Nanobody mutations at the surface of a cyanobacterial I42 protease inhibitor

A surface that mixes charged side chains, aromatic rings and exposed strand backbone poses a chemical problem: a binder has to cover the nonpolar parts while giving the polar groups partners to replace the water they lose. The site here is such a surface, on a protease inhibitor I42 family protein from Cyanophyceae, and the binder is a nanobody (VHH). All structures, and all judgments of whether a mutation strengthens, weakens or preserves binding, are computed rather than measured.

Target sequence: MSEITLTQADNGRTIDIWVGDRLDVNLRENPTTGFQWGIDQNNDEVLRVEGAEYISPTTSPIGGAGQRTFTFIGQQSGTAELRLKLWREWQGESSVVERFTVTIQVHD

Starting nanobody: EVQLVESGGGVVQPGGSLRLSCVASRISTMEPQRAWYRQTPGNQRDWLATIFYLDFMIYADSVKGRFTVSRDNAKNTVYLQMNSLRPEDTALYYCRDGVASYWGQGTLVTVSS

In silico complex, binder last:
């Protein structure tokens, strides 16, 4: 089991992992604006969502941006196009202000 | 994984009140926002209210003035206070933090005389 960490700088890349590997995707999120990262598209059979935790800035500025960390596990061999979007869910698709896309190739 | 468990539903007469609760199982995580939705059979889920970081709140027009969302961070709980209930408020009520990939069982509210 390996642990791989991606950030916004990895947007658009193809990443190779093995079944059982952990993939963390760390993205900036400012909760005072109501915008939240969400999963737009994923192949759940290949890449399983384990969690999505918000972490406040360690310096504690009220209203400052923190990190959203999505955790995935390589579940079975195949390809997952992982698409995340930053939006206000109740306002719908027109509210999307940022996207993150990576292709995950999971190997046996 | 974060699990959200809704409770507090029941049967109430028109004009009555209920308070719903939404407890998150992951104590170490402070999720910045939580939302309430409801659903009647054969229809899409309708957004009702969202509470944000620093307790900013917004409401759907259909519930403004009657419903109030709040939270208690010490209990990792979000509430929906529903007043002046009407028969059309009968529905299955859900909470959501935007990162969950499924909808749980919800809590049933029935408003009938």
């Amino acid at each position: 089991m390996s642990e791989i960490t991606l950030t916004q700088a990895d947007n658009g890349r193809t990443i190779d992992i093995w079944v059982g590997d952990r993939l963390d995707v760390n993205l900036r999120e400012n909760p005072t604006t109501g915008f939240q990262w969400g999963i737009d598209q994923n192949n759940d059979e290949v890449l399983r969502v384990e969690g999505a935790e918000y972490i406040s800035p360690t310096t504690s500025p009220i209203g400052g941006a923190g990190q959203r960390t999505f955790t995935f596990i390589g579940q079975q061999s195949g390809t997952a196009e992982l698409r995340l979007k930053l939006w206000r869910e109740w306002q719908g698709e027109s509210s999307v202000v940022e996207r993150f896309t990576v292709t995950i190739q999971v190997h046996d | 994984e974060v699990q959200l468990v809704e409770s507090g539903g029941g049967v109430v007469q028109p004009g009555g009140s209920l308070r719903l609760s939404c407890v998150a199982s992951r104590i170490s995580t402070m999720e910045p926002q939580r939302a309430w939705y409801r659903q009647t059979p054969g229809n899409q889920r309708d957004w009702l209210a969202t509470i944000f970081y620093l307790d900013f709140m917004i409401y759907a027009d259909s519930v403004k003035g009657r419903f109030t969302v709040s939270r208690d961070n010490a209990k990792n709980t979000v509430y929906l206070q529903m007043n002046s209930l009407r028969p059309e408020d009968t529905a299955l009520y859900y909470c959501r933090d935007g990162v969950a990939s499924y909808w749980g069982q919800g809590t049933l509210v029935t408003v009938s005389s």

Numbering is sequential along each chain and follows no antibody scheme. Target residues are always identified as such, and all others belong to the nanobody. Each mutant is made from, and compared with, the best design so far, called the template.

1. For binding the target, Q33→N is predicted to be beneficial. In CDR1, Q33 hydrogen-bonds to the backbone of target G34 and lies against target Q36. The shorter N33 hydrogen-bonds to target Q36 instead, and the pose shifts. V99 gains a backbone-to-backbone hydrogen bond with target I39, S101 meets that same residue, and Y53 reaches target Y54. Meanwhile, E31 loses its bond to target Q36, and P32 leaves target P31 and Y54. The benefit may come from this reseating as much as from the amide itself. N33 is carried forward.

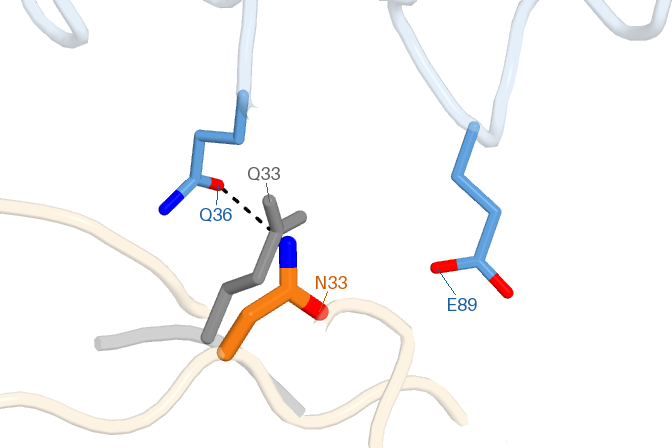
Q33→N beside target Q36 and E89 (blue), with the old side chain in gray, the new one in orange and the old binder laid onto the new pose. These views use one predicted model apiece and draw its polar contacts as dashes; a bond that most other predictions lack is treated as absent in the text.

2. The computed verdict on F52→L is a loss. In CDR2, F52 touches both G34 and W90 of the target, whereas leucine keeps only the tryptophan contact. A broad, flat ring probably spans this space better than a branched chain. New contacts from R96 to target E89 and from V99 to target Q36 do not compensate, and F52 stays.

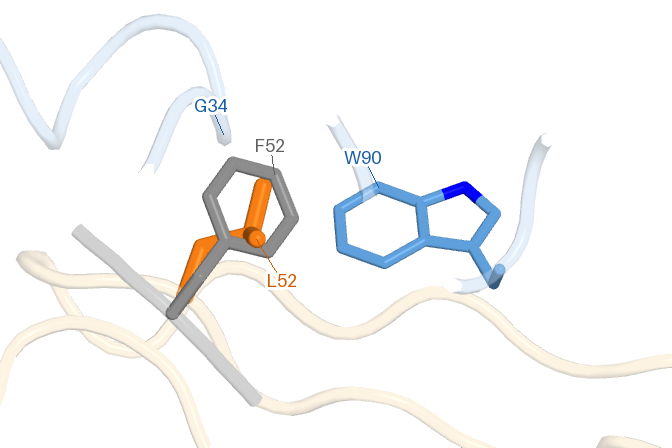
F52→L with target G34 and W90, the old binder laid onto the new pose.

3. If Y102→S is introduced, binding is expected to weaken. This CDR3 tyrosine only grazes target D44 and V49, and serine makes no lasting contact. So small a change at the interface hardly explains the result, though the ring might also support the shape of its own loop. The template keeps Y102.

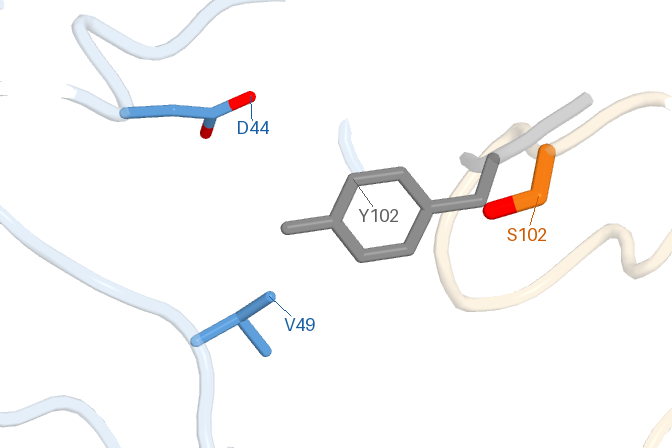
Y102→S with target D44 and V49.

4. The I58→L mutant is classed by the prediction as affinity-reducing. Both isomers rest against target W90 from CDR2, so the local contacts give no clear reason. Elsewhere S101 loses touch with target I39, while R96 and V99 gain contacts. Moving the branch point may slightly alter how the nanobody sits on the ring. I58 is retained.

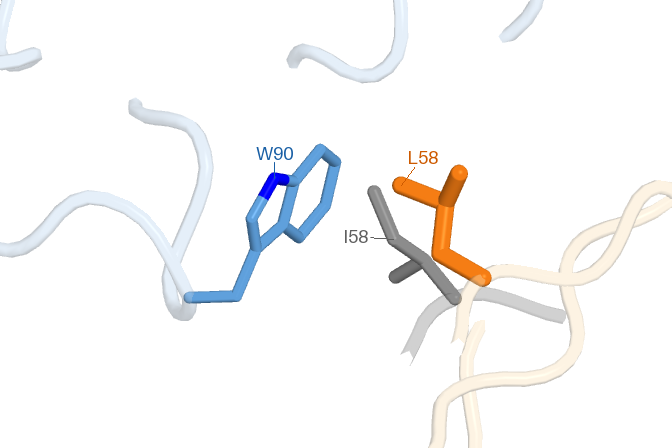
I58→L beside target W90.

5. In the Y53→F mutant, modelled recognition of the target is poorer than in the template. Y53, in CDR2, lies against target P31, T32 and Y54. Phenylalanine lacks only the hydroxyl, yet holds none of these contacts steadily. T50 also parts from target W90, and S101 from target I39. Leaving the patch uncovered is a likely cost, although the contacts do not show why the ring disengages. Y53 stays.

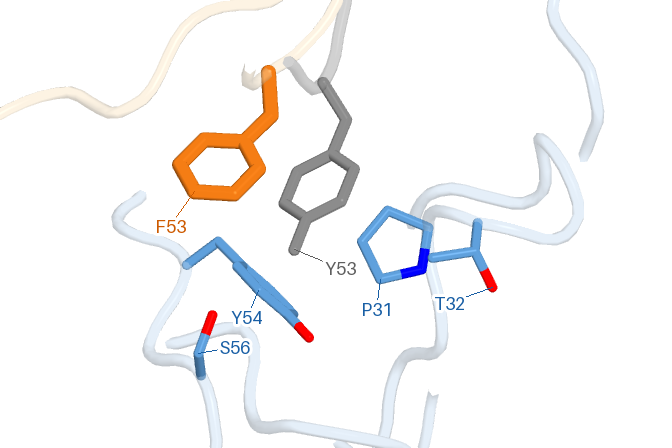
Y53→F with target P31, T32, Y54 and S56.

6. As far as predicted binding goes, F52→V is detrimental. Like leucine, valine keeps the contact with target W90 and loses target G34, which supports the idea that this CDR2 position needs the reach of a ring. A new salt bridge from R26 to target E50 and a contact from T29 to target E53 are not enough to offset the change. The template is unchanged.

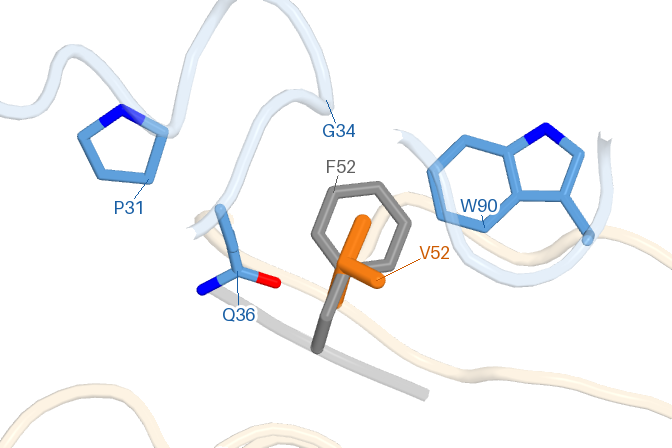
F52→V with target P31, G34, Q36 and W90.

7. For A100→L, the computed verdict is a gain. The CDR3 alanine scarcely reaches target I39 and V49, while leucine settles against target G51, A52 and F70. Glycine and alanine leave room over a strand, and the larger side chain plausibly fills it and buries nonpolar surface beside the aromatic ring. R96 also sits more closely against target E89, but it does so in several weaker mutants too. L100 joins the template.

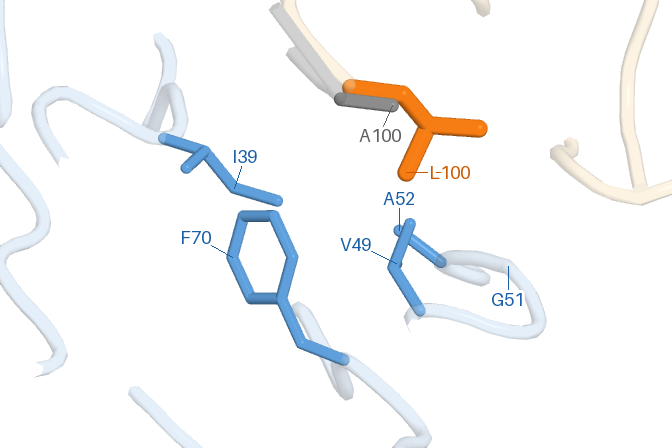
A100→L with target I39, V49, G51, A52 and F70.

8. With I58→K in the binder, binding is expected to stay about the same. Lysine preserves the CDR2 contact with target W90, presumably through its methylene chain, and a positive charge can be comfortable near an indole. Elsewhere, Y37 replaces R96 in close packing against target E89, and S101 hydrogen-bonds to the backbone of target I39. Given the leucine result, fit seems to matter more here than hydrophobicity alone. The mutation is not kept.

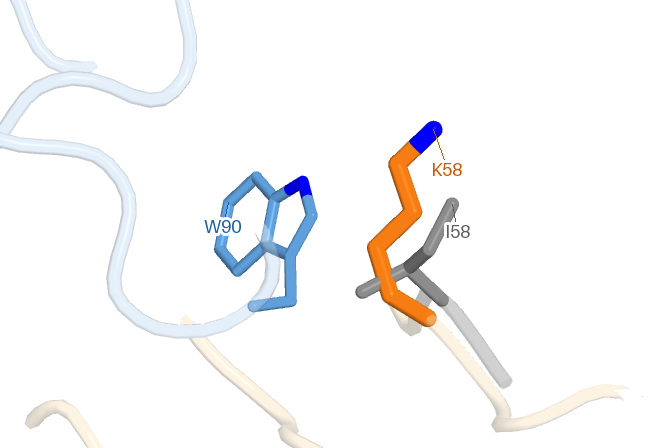
I58→K beside target W90.

9. The prediction classes Y53→V as affinity-neutral. Valine still touches target P31 and Y54, though it gives up target T32, and T50 loses its contact with target W90. Neither a ring nor a hydroxyl therefore seems essential at this CDR2 position, provided the side chain stays on the patch, as phenylalanine does not. The template keeps Y53.

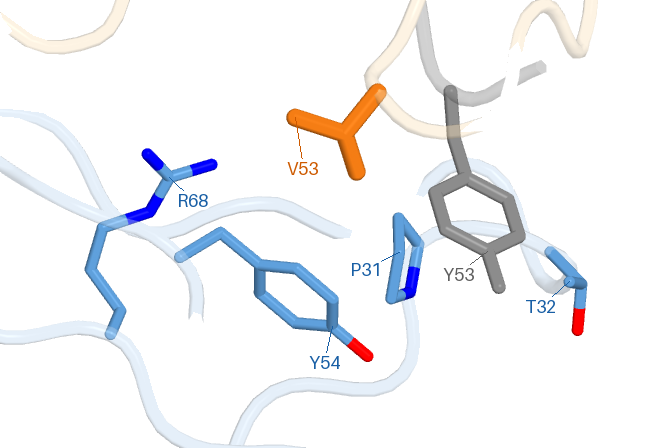
Y53→V with target P31, T32, Y54 and R68.

10. The Y53→G mutant is predicted to recognize the target less well than the template does. With no side chain, the position loses target P31, T32 and Y54, and S101 separates from target I39, both as with phenylalanine. This fits a need to cover the patch, and glycine may also loosen CDR2. The mutation is dropped.

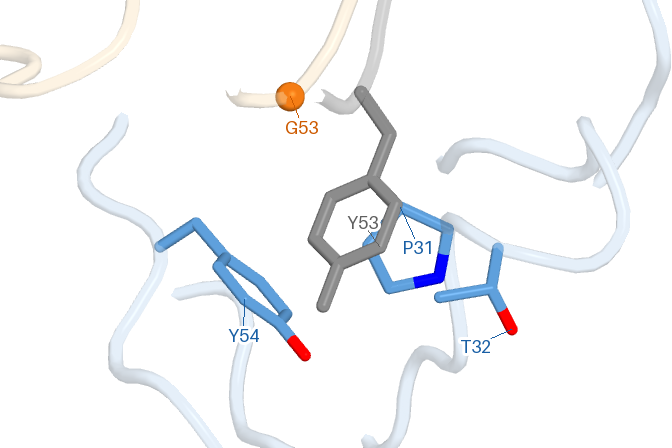
Y53→G with target P31, T32 and Y54.

11. In terms of modelled binding, R96→N is detrimental. The CDR3 arginine lies along target E89 and forms a salt bridge with it, whereas the short, neutral asparagine hardly reaches it. Y37 closes in on that glutamate and E31 gains a backbone hydrogen bond to target R68, but these apparently cannot replace the charge pair. R96 stays.

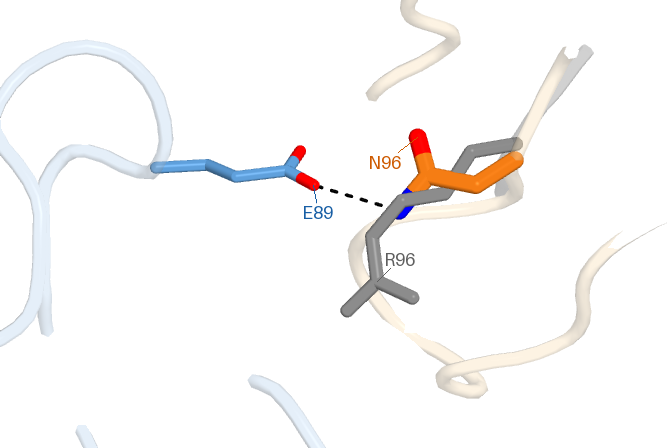
R96→N beside target E89.

12. S101→I comes out as a predicted loss. Both side chains touch target I39 from CDR3, and nothing changes elsewhere, so the contacts leave the result unexplained. One possibility is that a bulky, β-branched hydrocarbon is a poor neighbor for the polar backbone there. The template is unchanged.

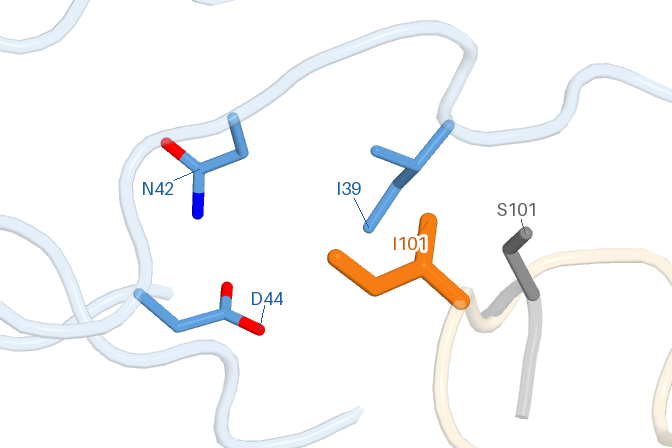
S101→I with target I39, N42 and D44.

13. If M30→K is introduced, predicted binding stays much as it is. In CDR1, methionine skims target A52, E53 and Y54. Lysine rests against target E53 but forms no salt bridge, so the opposite charges may remain largely solvated and contribute little. M30 is retained.

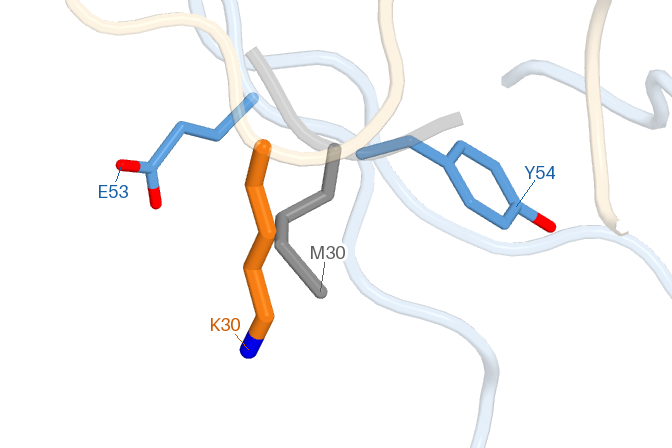
M30→K with target E53 and Y54.

14. The S101→N mutant is classed computationally as affinity-enhancing. Asparagine keeps the CDR3 contact with target I39 and adds a hydrogen bond to its backbone, alongside the one from V99. Y37 also sits more closely against target E89. Since isoleucine adds bulk here and fares worse, the likely advantage is a polar group that reaches the strand. N101 is carried forward.

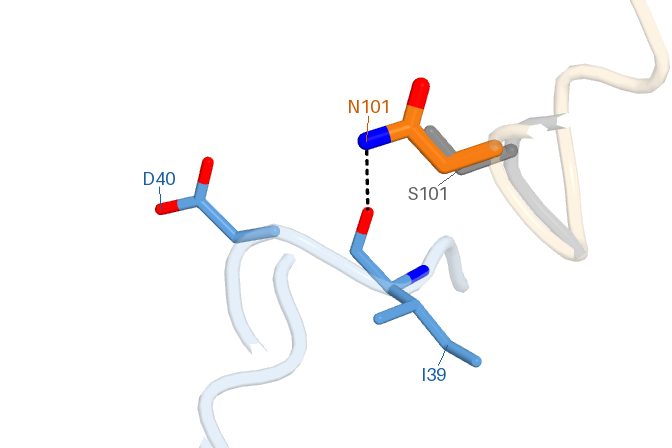
S101→N with target I39 and D40.

15. In the V99→T mutant, predicted recognition is about equal to that of the template. Threonine has nearly the shape of valine and preserves both the backbone bond from CDR3 to target I39 and the contact with target F70. New hydrogen bonds from the M30 backbone to target A52 and R68, and from N33 to target E89, bring no clear benefit. V99 stays.

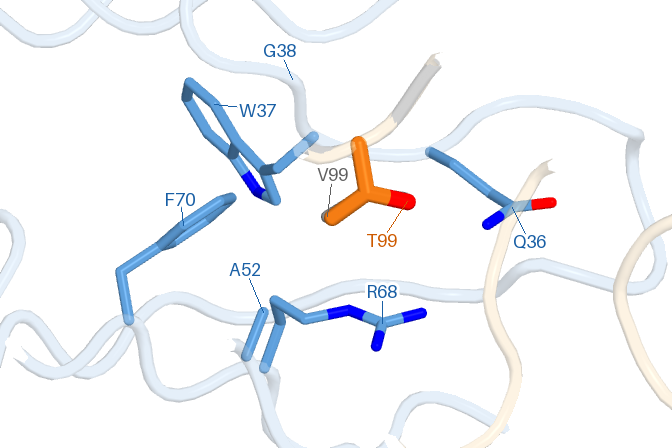
V99→T with target Q36, W37, G38, A52, R68 and F70.

16. For binding the target, G98→S is predicted to be neutral. The CDR3 glycine makes only glancing contact with target G38, W87 and E89. Serine touches and hydrogen-bonds to target E89, and T50 gains a bond to it too. That carboxylate already has partners, and further bonds may only repay the cost of displacing water. G98 is retained.

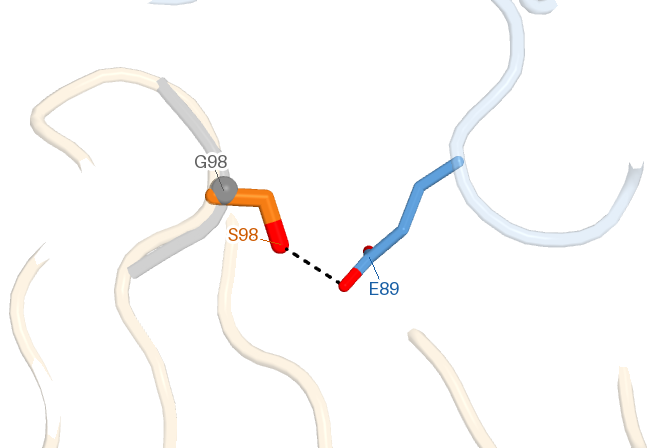
G98→S beside target E89.

The best design overall is mutant 14, which carries Q33→N, A100→L and S101→N. It is predicted to bind far better than the starting nanobody, and its interface is modelled with confidence.

Final nanobody: EVQLVESGGGVVQPGGSLRLSCVASRISTMEPNRAWYRQTPGNQRDWLATIFYLDFMIYADSVKGRFTVSRDNAKNTVYLQMNSLRPEDTALYYCRDGVLNYWGQGTLVTVSS

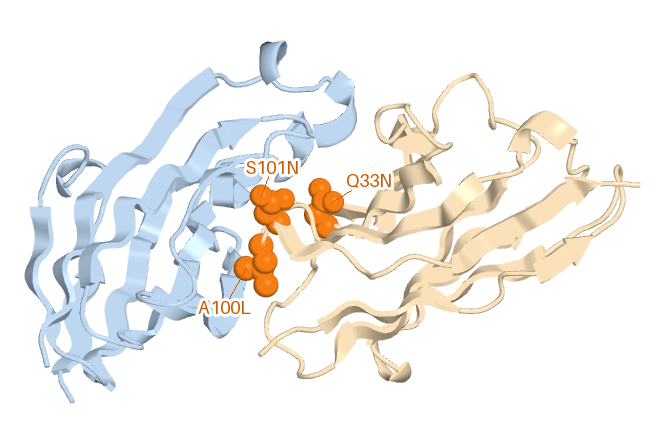
The whole final complex, with the target in pale blue, the binder in pale orange and the side chains that differ from the start as orange spheres.

Against this target, the predictions favor a CDR3 that pairs with exposed backbone and covers the nonpolar surface beside it. The backbone of V99 and the polar N101 hydrogen-bond to target I39, while leucine at 100 covers target G51 and F70, and Y102 rests on target V49. In CDR1, the short amide of N33 suits target Q36.

They also favor close attention to the target's helical E89 and W90. The glutamate takes a salt bridge from R96 and a hydrogen bond from framework Y37, and the indole is surrounded by W47, T50, an aromatic F52 and I58. Position 53 needs a side chain that stays against target P31 and Y54, as tyrosine and valine do.

The changes to avoid, by these predictions, are leucine or valine at 52, phenylalanine or glycine at 53, leucine at 58, asparagine in place of the charge at 96, isoleucine at 101 and serine at 102. Lysine at 30 or 58, serine at 98 and threonine at 99 are tolerated, but offer no predicted gain.